Engineer: The target is a Weeksellaceae protein containing a peptidase S24/S26A/S26B/S26C domain: MIKDKETVFFAKVSGDSLSGIGIFDGNLLVIQKGMLPVENDIIVVFLNDEYYVKKYKPSYKRNSSELKEIRLKSENPAYNDLYADENSEFFYWGLVTSNINIFR

The starting binder is a nanobody: EVQLVESGGGQVETGGSLRLSCQASGSISSLDKMAWFRQRPGKEREFVATIRIKDGSTTYGSSVKGRFTISRDNAKSTVYLQMNSLKPEDTAVYYCYAGKKTEISWGQGTQVTVSS

The predicted pose of the binder on its target:
């Protein structure tokens, strides 16, 4: 059950980098903050002064569960993937759990 | 998971100053970074400032650069935001952020109100 509104917030989509999975400009995303992502989750990040909504593709150090690098995969072939490591201005915000179409 | 508690918010006139504090429930030395974000009325949460724990380097959002200063005190597990030359557009709820890759924490927020 959704315990409370304090762990969920909303963000309006700008652009079309995830149009391949049905997330379009102007849609409203429901974001669960503080939830650890797993591979292929759609996540919201702040990287190099920009917000991105991307598919989470972690890679790990050899024989470890420690993150080496995070690939931020687009679901639109017109856009390149982004990569983040310890030197990036990378801020994980949360996990996209729902997408809301607003018809007005 | 580190818990964060902000304090120091309040009401201040244009041109005034405030100092926000964010105390972590444990040592911050193993974190990648700590940061401040803010949410202005009717707006999305936006980046304000960050300090990298490893080397102390800082980065600021363009709207606050030159006016705000982020700093830390590792011994007190605390990060500060000194806000000078405040403007009405700085009115927002300010949130503390702590991160180690995707292991992150947000504070509950502290209200800053800048009156004209």
């Amino acid at each position: 059950m959704i315990k409370d509104k304090e762990t969920v917030f909303f963000a309006k989509v700008s652009g079309d980098s995830l149009s391949g999975i049905g997330i379009f400009d102007g849609n409203l995303l429901v974001i669960q903050k503080g939830m650890l992502p797993v591979e292929n989750d759609i996540i919201v990040v702040f990287l190099n002064d920009e917000y991105y909504v991307k598919k989470y593709k972690p890679s790990y150090k050899r024989n470890s569960s420690e993150l080496k690098e995070i690939r931020l995969k687009s679901e639109n072939p017109a856009y390149n993937d982004l990569y983040a490591d310890e030197n990036s201005e990378f801020f994980y915000w949360g996990l996209v759990t729902s997408n809301i179409n607003i018809f007005r | 998971e580190v818990q964060l508690v902000e304090s120091g918010g309040g009401q201040v006139e244009t041109g005034g100053s405030l100092r926000l504090s964010c105390q972590a429930s444990g040592s911050i030395s193993s974190l990648d970074k700590m940061a401040w974000f803010r949410q202005r009325p009717g707006k999305e949460r936006e980046f304000v400032a960050t300090i990298r724990i490893k080397d102390g380097s800082t980065t600021y959002g363009s709207s606050v650069k030159g006016r705000f200063t982020i700093s830390r005190d590792n011994a007190k597990s605390t990060v500060y935001l000194q806000m000078n030359s405040l403007k009405p557009e700085d009115t927002a709820v300010y949130y503390c952020y702590a991160g180690k890759k995707t292991e992150i924490s947000w504070g509950q927020g502290t209200q800053v109100t800048v009156s004209s």

How does it sit?

Analyst: It lies against the target strand carrying F90 to W93. The binder's K33, A35, F37, F47, T50 and Y97 surround target F91, while its F37, R45, I104 and W106 meet target W93. In CDR2, K54 forms a salt bridge with target E86. In CDR3, K101 touches target L67, and T102 rests against target P37, Y56 and Y92. Numbering runs sequentially along each chain, without an antibody scheme. All structures and outcomes here are computational estimates, and none has been measured.

Engineer: Does R52N/Y97I/E103Y in the binder weaken or strengthen the association?

Analyst: It weakens it greatly in the prediction, leaving no reliable complex. R52 and E103 only graze the target in the starting design, whereas Y97 leans on target F91 and hydrogen-bonds to the backbone of target Y92. Losing that tyrosine is a plausible cause, though the swaps aren't tested separately.

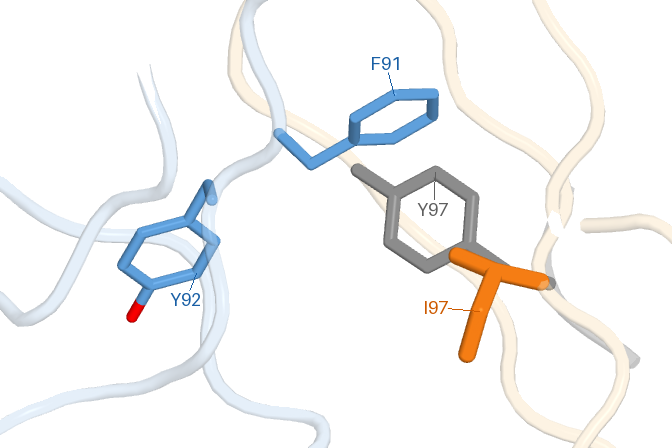
Y97I beside target F91 and Y92, with the old side chain gray, the new one orange and target residues blue. Throughout, dashed lines are the polar contacts of just the one model drawn; the text counts only contacts that most of the models share.

Engineer: If K33I/A35Y/T102W were made, would binding suffer?

Analyst: Yes, predicted binding would suffer badly, and the binder can't be placed with confidence. Isoleucine cannot reproduce a side-chain hydrogen bond to the target F90 backbone, where binder K33 bonds. The other swaps put large rings where small residues already touch the target, so crowding may contribute.

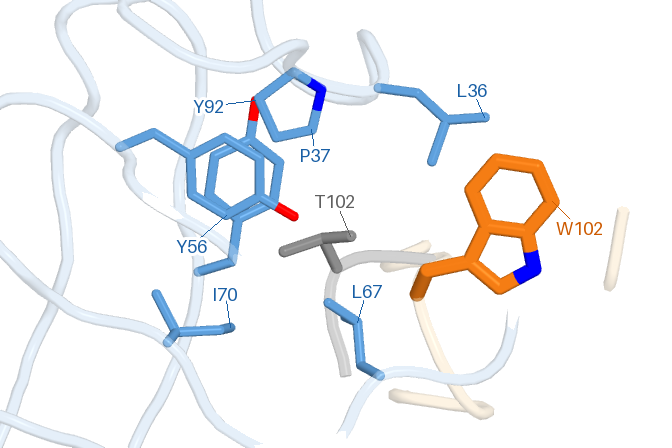
T102W, overlaid on the starting pose, near target P37, Y56 and Y92.

Engineer: Give me a call on K101Y: keep, cut, or indifferent?

Analyst: Keep; predicted binding improves. In this CDR3 position, lysine touches only target L67. Tyrosine also reaches target I70, D85 and E86, and hydrogen-bonds to the backbone of target K68 and E86. A broad ring with a polar tip seems to suit this mix of greasy side chains and exposed backbone. This becomes the parent sequence, against which new mutants are compared.

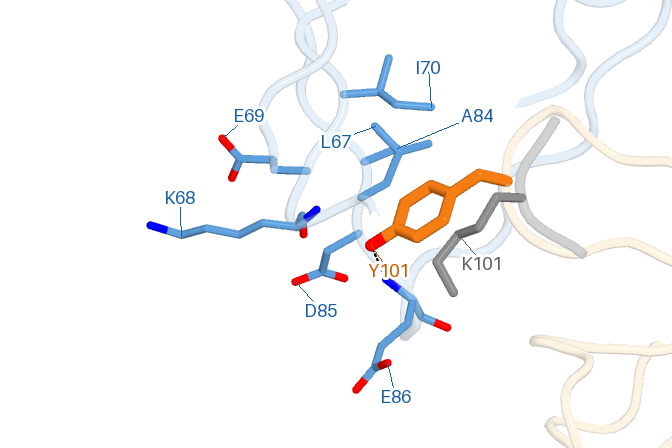
K101Y among target L67, K68, I70, D85 and E86.

Engineer: What's the likely effect of D32R?

Analyst: A predicted loss in binding. In CDR1, arginine removes a like-charge pairing with target E86 and hydrogen-bonds to the backbone of target D85, S88 and F90. However, binder Y101 loses its bond to target K68, and binder R52 its packing against target N87. Those disturbances may outweigh the gains.

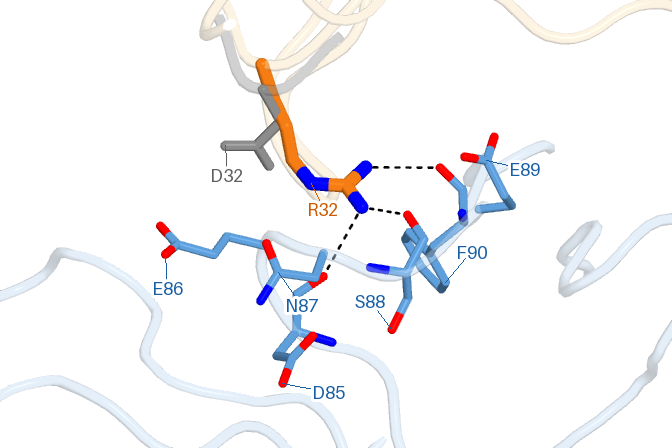
D32R beside the target stretch from D85 to F90.

Engineer: Suppose D55T/Y101G/T102I were present. Would this become a poorer binder?

Analyst: Yes, a poorer one by prediction. Position 55 has no lasting target contact either way, and I102 adds target L36. But G101 only brushes the surface that tyrosine covers, and binder K54 loses its salt bridge to target E86. I suspect the missing ring most.

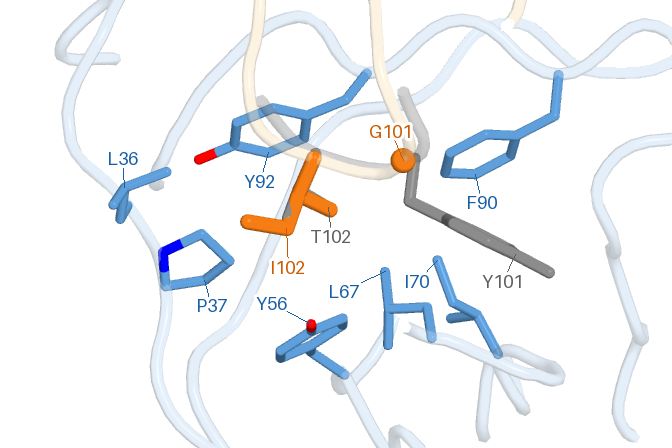
T102I and Y101G near target L36, P37, L67, I70 and Y92.

Engineer: What consequence does Y101V have?

Analyst: Modelled binding becomes weaker. Valine still touches target L67 and I70, but it reaches neither D85 nor E86 and makes neither backbone hydrogen bond. Hydrophobic contact alone apparently doesn't replace tyrosine's length and polar tip.

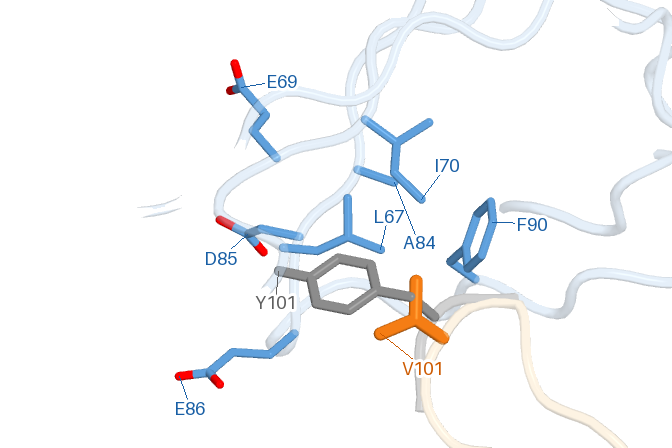
Y101V near target L67, I70, D85 and E86.

Engineer: Does T102P weaken or strengthen binding?

Analyst: It sharply weakens predicted binding, and no dependable pose emerges. Threonine nestles against target P37, Y56 and Y92. Proline is similar in size but restricts the backbone and removes its amide hydrogen, so it may distort CDR3 right beside Y101.

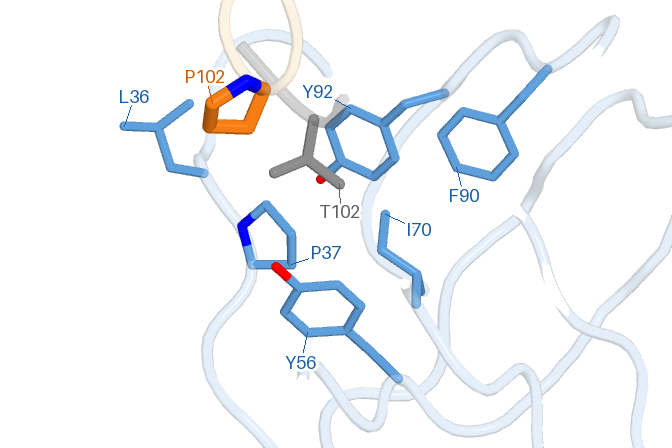
T102P near target P37, Y56 and Y92.

Engineer: Would binding suffer with K33R/T102V?

Analyst: No, it is predicted to improve. Binder R33 stays against target F91, trades the backbone hydrogen bond at target F90 for one at S88, and adds contact with the acidic E89. V102 keeps threonine's neighbors and adds target F90, and replacing a hydroxyl with a methyl plausibly suits that ring-lined patch. Neither swap can take sole credit. Both join Y101 in the parent sequence.

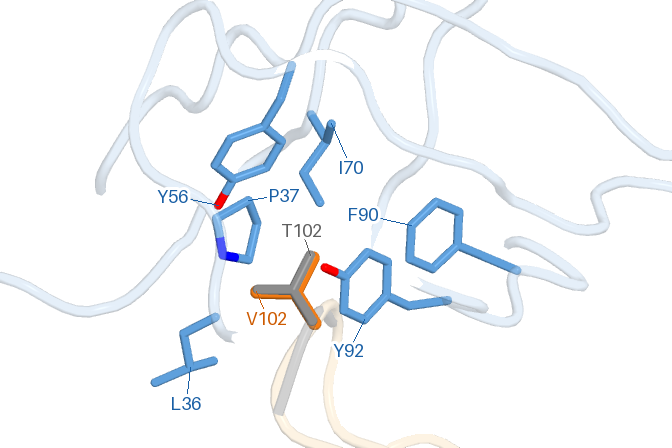
T102V among target P37, Y56, F90 and Y92.

Engineer: Keep, cut, or indifferent on R52T/I104L?

Analyst: Cut; computed binding is far worse. In CDR2, R52 touches and hydrogen-bonds to target N87, whereas the shorter threonine holds no stable contact. L104 meets target Y92 just as isoleucine does. That points toward lost reach at 52, though leucine's different shape could also matter.

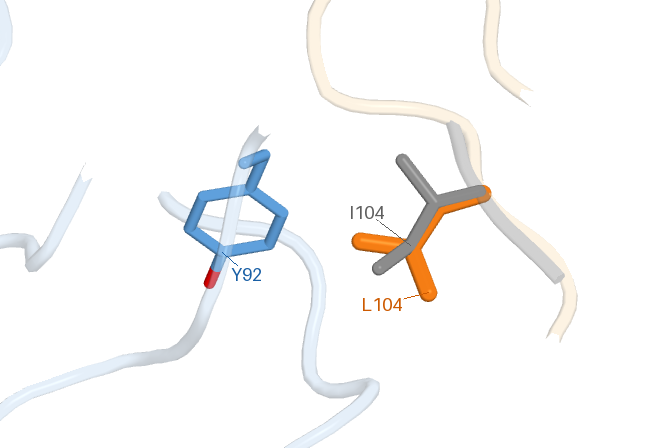
I104L beside target Y92.

Engineer: What would you expect from D32P/T59Y/I104T?

Analyst: Likely a loss in predicted binding. P32 only skims target E86. In CDR2, Y59 gains contact with target D49 but gives up threonine's hydrogen bond to target E89. T104 stays against target Y92, while binder K54 loses its salt bridge. The hold on the target's acidic loop seems to loosen, with no single swap clearly responsible.

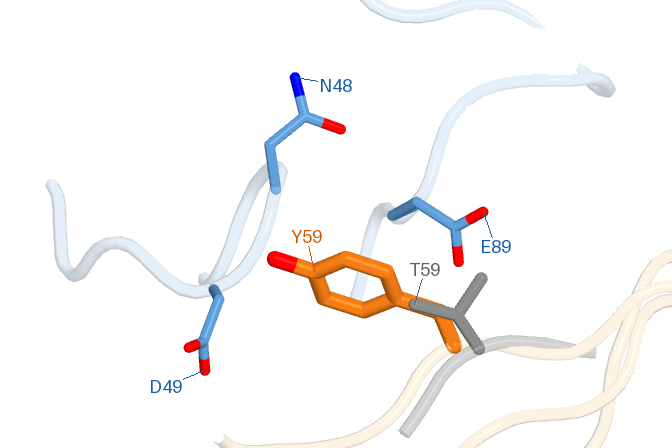
T59Y near target N48, D49 and E89.

Engineer: With Y101G/V102I, would the binder be poorer?

Analyst: Yes, much poorer in the model, with no trustworthy placement. Glycine removes the ring that lies against target L67 and I70, and isoleucine adds bulk next door. The same pair of residues keeps a pose in the earlier mutant with D55T and K33, so the background may affect how large the loss is.

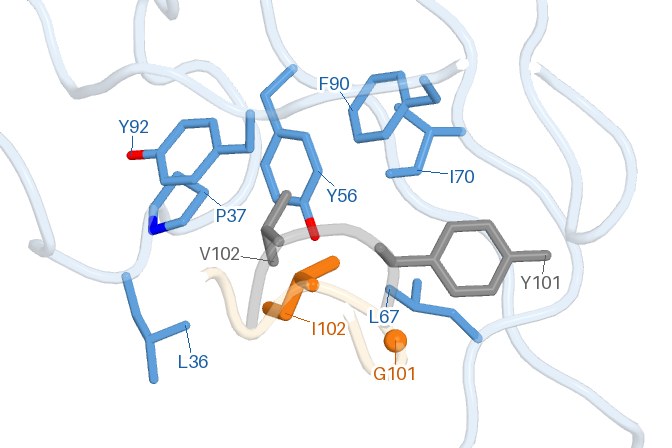
V102I and Y101G, overlaid on the parent pose, near target P37, Y56, L67, I70 and Y92.

Engineer: What does D32I/R52K/I104V do to binding?

Analyst: Predicted binding becomes stronger. I32 keeps contact with target E86 without aspartate's like charge, K52 preserves a hydrogen bond to target N87, and V104 still meets target Y92. Binder R33 gains a bond to the target N87 backbone, though some packing is lost, including binder V102 against target F90. Charge relief may help, but it isn't isolated, and D32R shows that removing the acid is no guarantee. All three swaps enter the parent sequence.

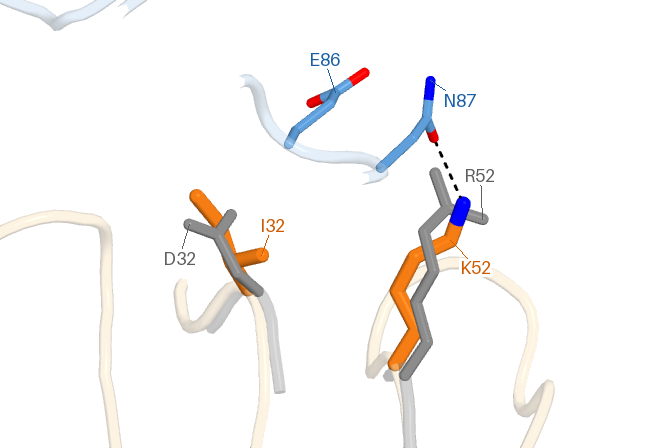
R52K and D32I beside target E86 and N87.

Engineer: Is the association weaker or stronger with Y101D?

Analyst: Far weaker, as modelled. Aspartate touches only target L67, losing I70, D85 and the backbone hydrogen bonds. It also brings a negative charge toward target D85 and E86, so it is probably both too short and electrostatically mismatched.

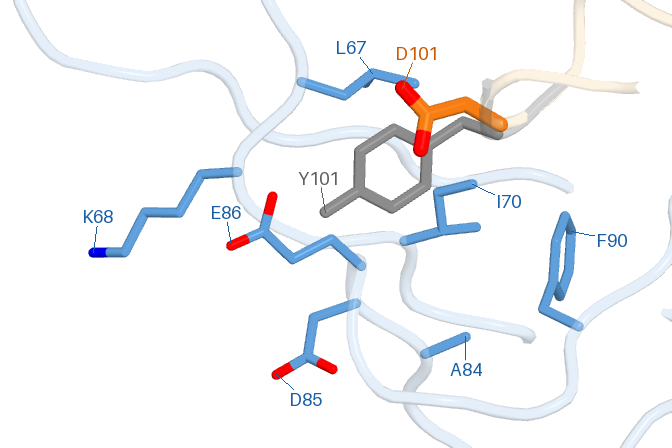
Y101D near target L67, I70, D85 and E86.

Engineer: If T50S/K52E/Y97L were made, would binding suffer?

Analyst: Yes, severely, according to a prediction that yields no convincing complex. Binder T50 and Y97 both flank target F91, and these swaps remove a methyl from one and the aromatic ring from the other. E52 would also put an acid near the target's acidic loop. Any of these could contribute.

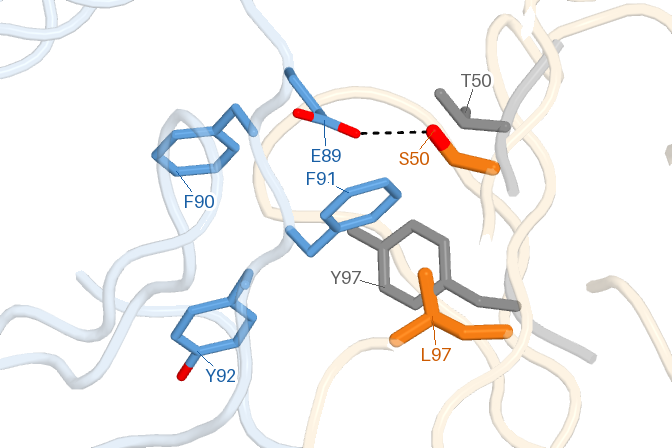
Y97L and T50S near target E89, F91 and Y92.

Engineer: What's your call on R33K/Y101L/V104T?

Analyst: Cut; predicted binding worsens greatly. Binder K33 bonds to the target F90 backbone again instead of N87 and S88. L101 covers target L67, I70, D85 and F90 but lacks tyrosine's hydrogen bonds, while T104 stays at target Y92. Binder K54's salt bridge and Y97's backbone bond also disappear. Packing largely survives, so the lost polar links may be the problem.

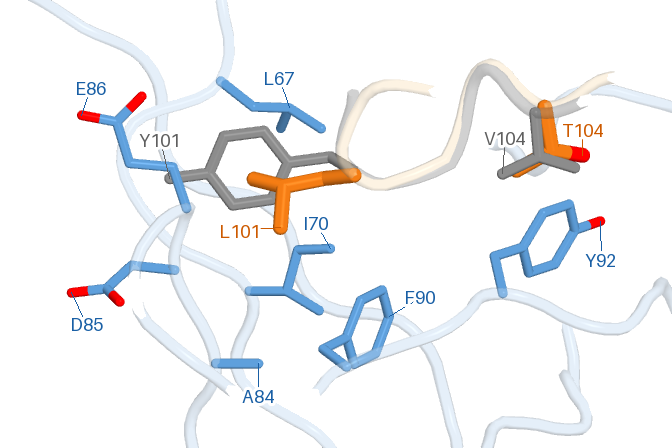
Y101L and V104T near target L67, I70, D85, F90 and Y92.

Engineer: What's the likely effect of V102Y?

Analyst: A large predicted loss. Tyrosine keeps target P37, Y56 and Y92 and adds L36 and L67, while binder W106 loses contact with target K33. Touching more residues doesn't ensure a better fit. The ring may be too large for this patch and nudge the binder out of position.

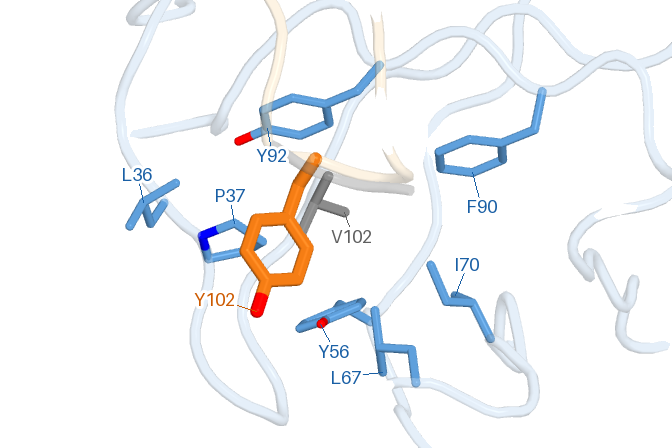
V102Y among target L36, P37, Y56, L67 and Y92.

Engineer: Suppose Y97N/Y101H/E103T were present. Would it bind more poorly?

Analyst: Yes, far more poorly by computation. N97 scarcely reaches target F91 and has no bond to target Y92. H101 touches target L67 and E86 but misses I70 and both backbone bonds. Position 103 only grazes target L36 either way, and binder R33 loses its hold on target N87 to E89. Shrinking both tyrosines probably explains much of the loss.

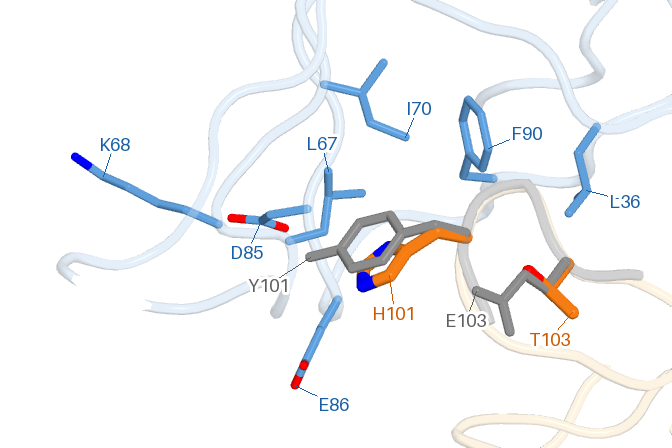
Y101H and E103T near target L36, L67, I70 and E86.

Engineer: What consequence does R33K/Y101D/V102P have?

Analyst: Predicted binding becomes much weaker, with no credible pose. The parent's R33 hydrogen-bonds to target N87 and S88, and its Y101 and V102 hold CDR3 against the target. Aspartate at 101 and proline at 102 each bring a large loss alone, so this says little about lysine at 33.

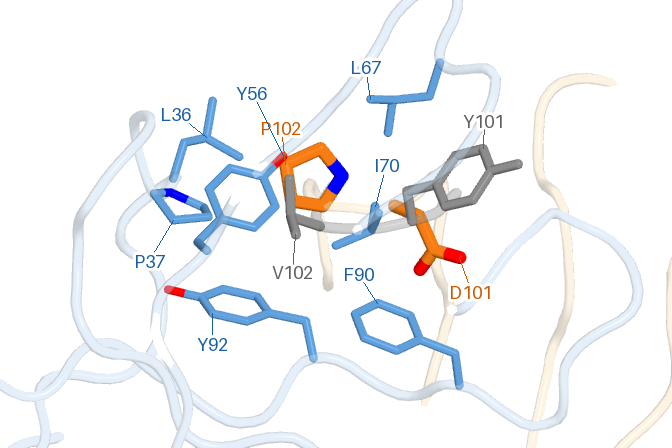
Y101D and V102P near target P37, Y56, L67, I70 and Y92.

Engineer: Does T50V weaken or strengthen the association?

Analyst: It weakens it greatly in the model. In CDR2, valine touches target F91 just as threonine does. Elsewhere, binder K52 loses its bond to target N87 and binder R33 its contact with target E89, though other contacts appear. Threonine's hydroxyl may help organize this region, but the contacts don't explain so large a drop.

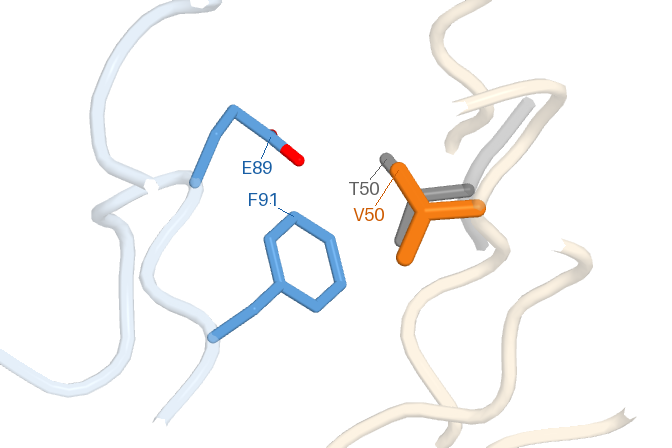
T50V beside target E89 and F91.

Engineer: Which design comes out best overall?

Analyst: The one carrying D32I/K33R/R52K/K101Y/T102V/I104V. It is predicted to bind far better than the starting design, with a confidently modelled interface: EVQLVESGGGQVETGGSLRLSCQASGSISSLIRMAWFRQRPGKEREFVATIKIKDGSTTYGSSVKGRFTISRDNAKSTVYLQMNSLKPEDTAVYYCYAGKYVEVSWGQGTQVTVSS

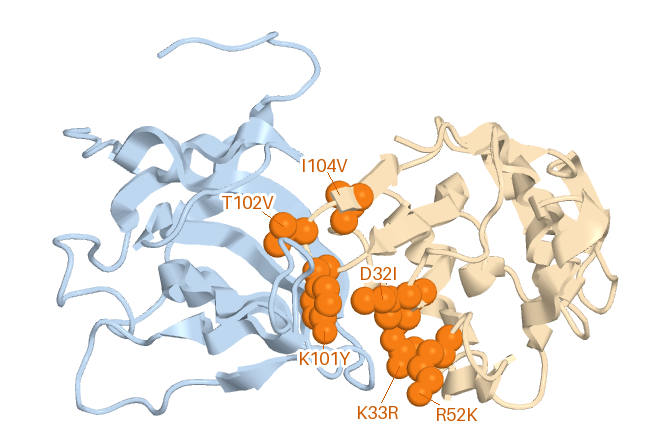
The whole final complex, with the target pale blue, the binder pale orange and side chains that differ from the start as orange spheres.

Engineer: So what does this target want from a binder?

Analyst: The predictions favor a snug cradle around target F91 and W93, formed by binder A35, F37, R45, F47, T50, Y97 and W106. Much of that cradle is never varied, but T50V and every mutant replacing Y97 fare far worse, the latter always alongside other swaps.

In the binder's CDR3, the clearest preference is tyrosine at 101, whose ring meets target L67 and I70 and which hydrogen-bonds to the backbone beyond them. Position 102 favors a small branched side chain against target P37, Y56 and Y92, and valine at 104 suffices to meet Y92.

Along the target's acidic E86 to E89 loop, the favored binder has long basic residues at 33, 52 and 54, a hydrogen-bonding threonine at 59 and an uncharged isoleucine at 32, though their individual contributions aren't isolated.

The predictions argue against arginine at 32, short or acidic residues at 101, and proline or large rings at 102. They also caution against adding contacts at the expense of existing hydrogen bonds.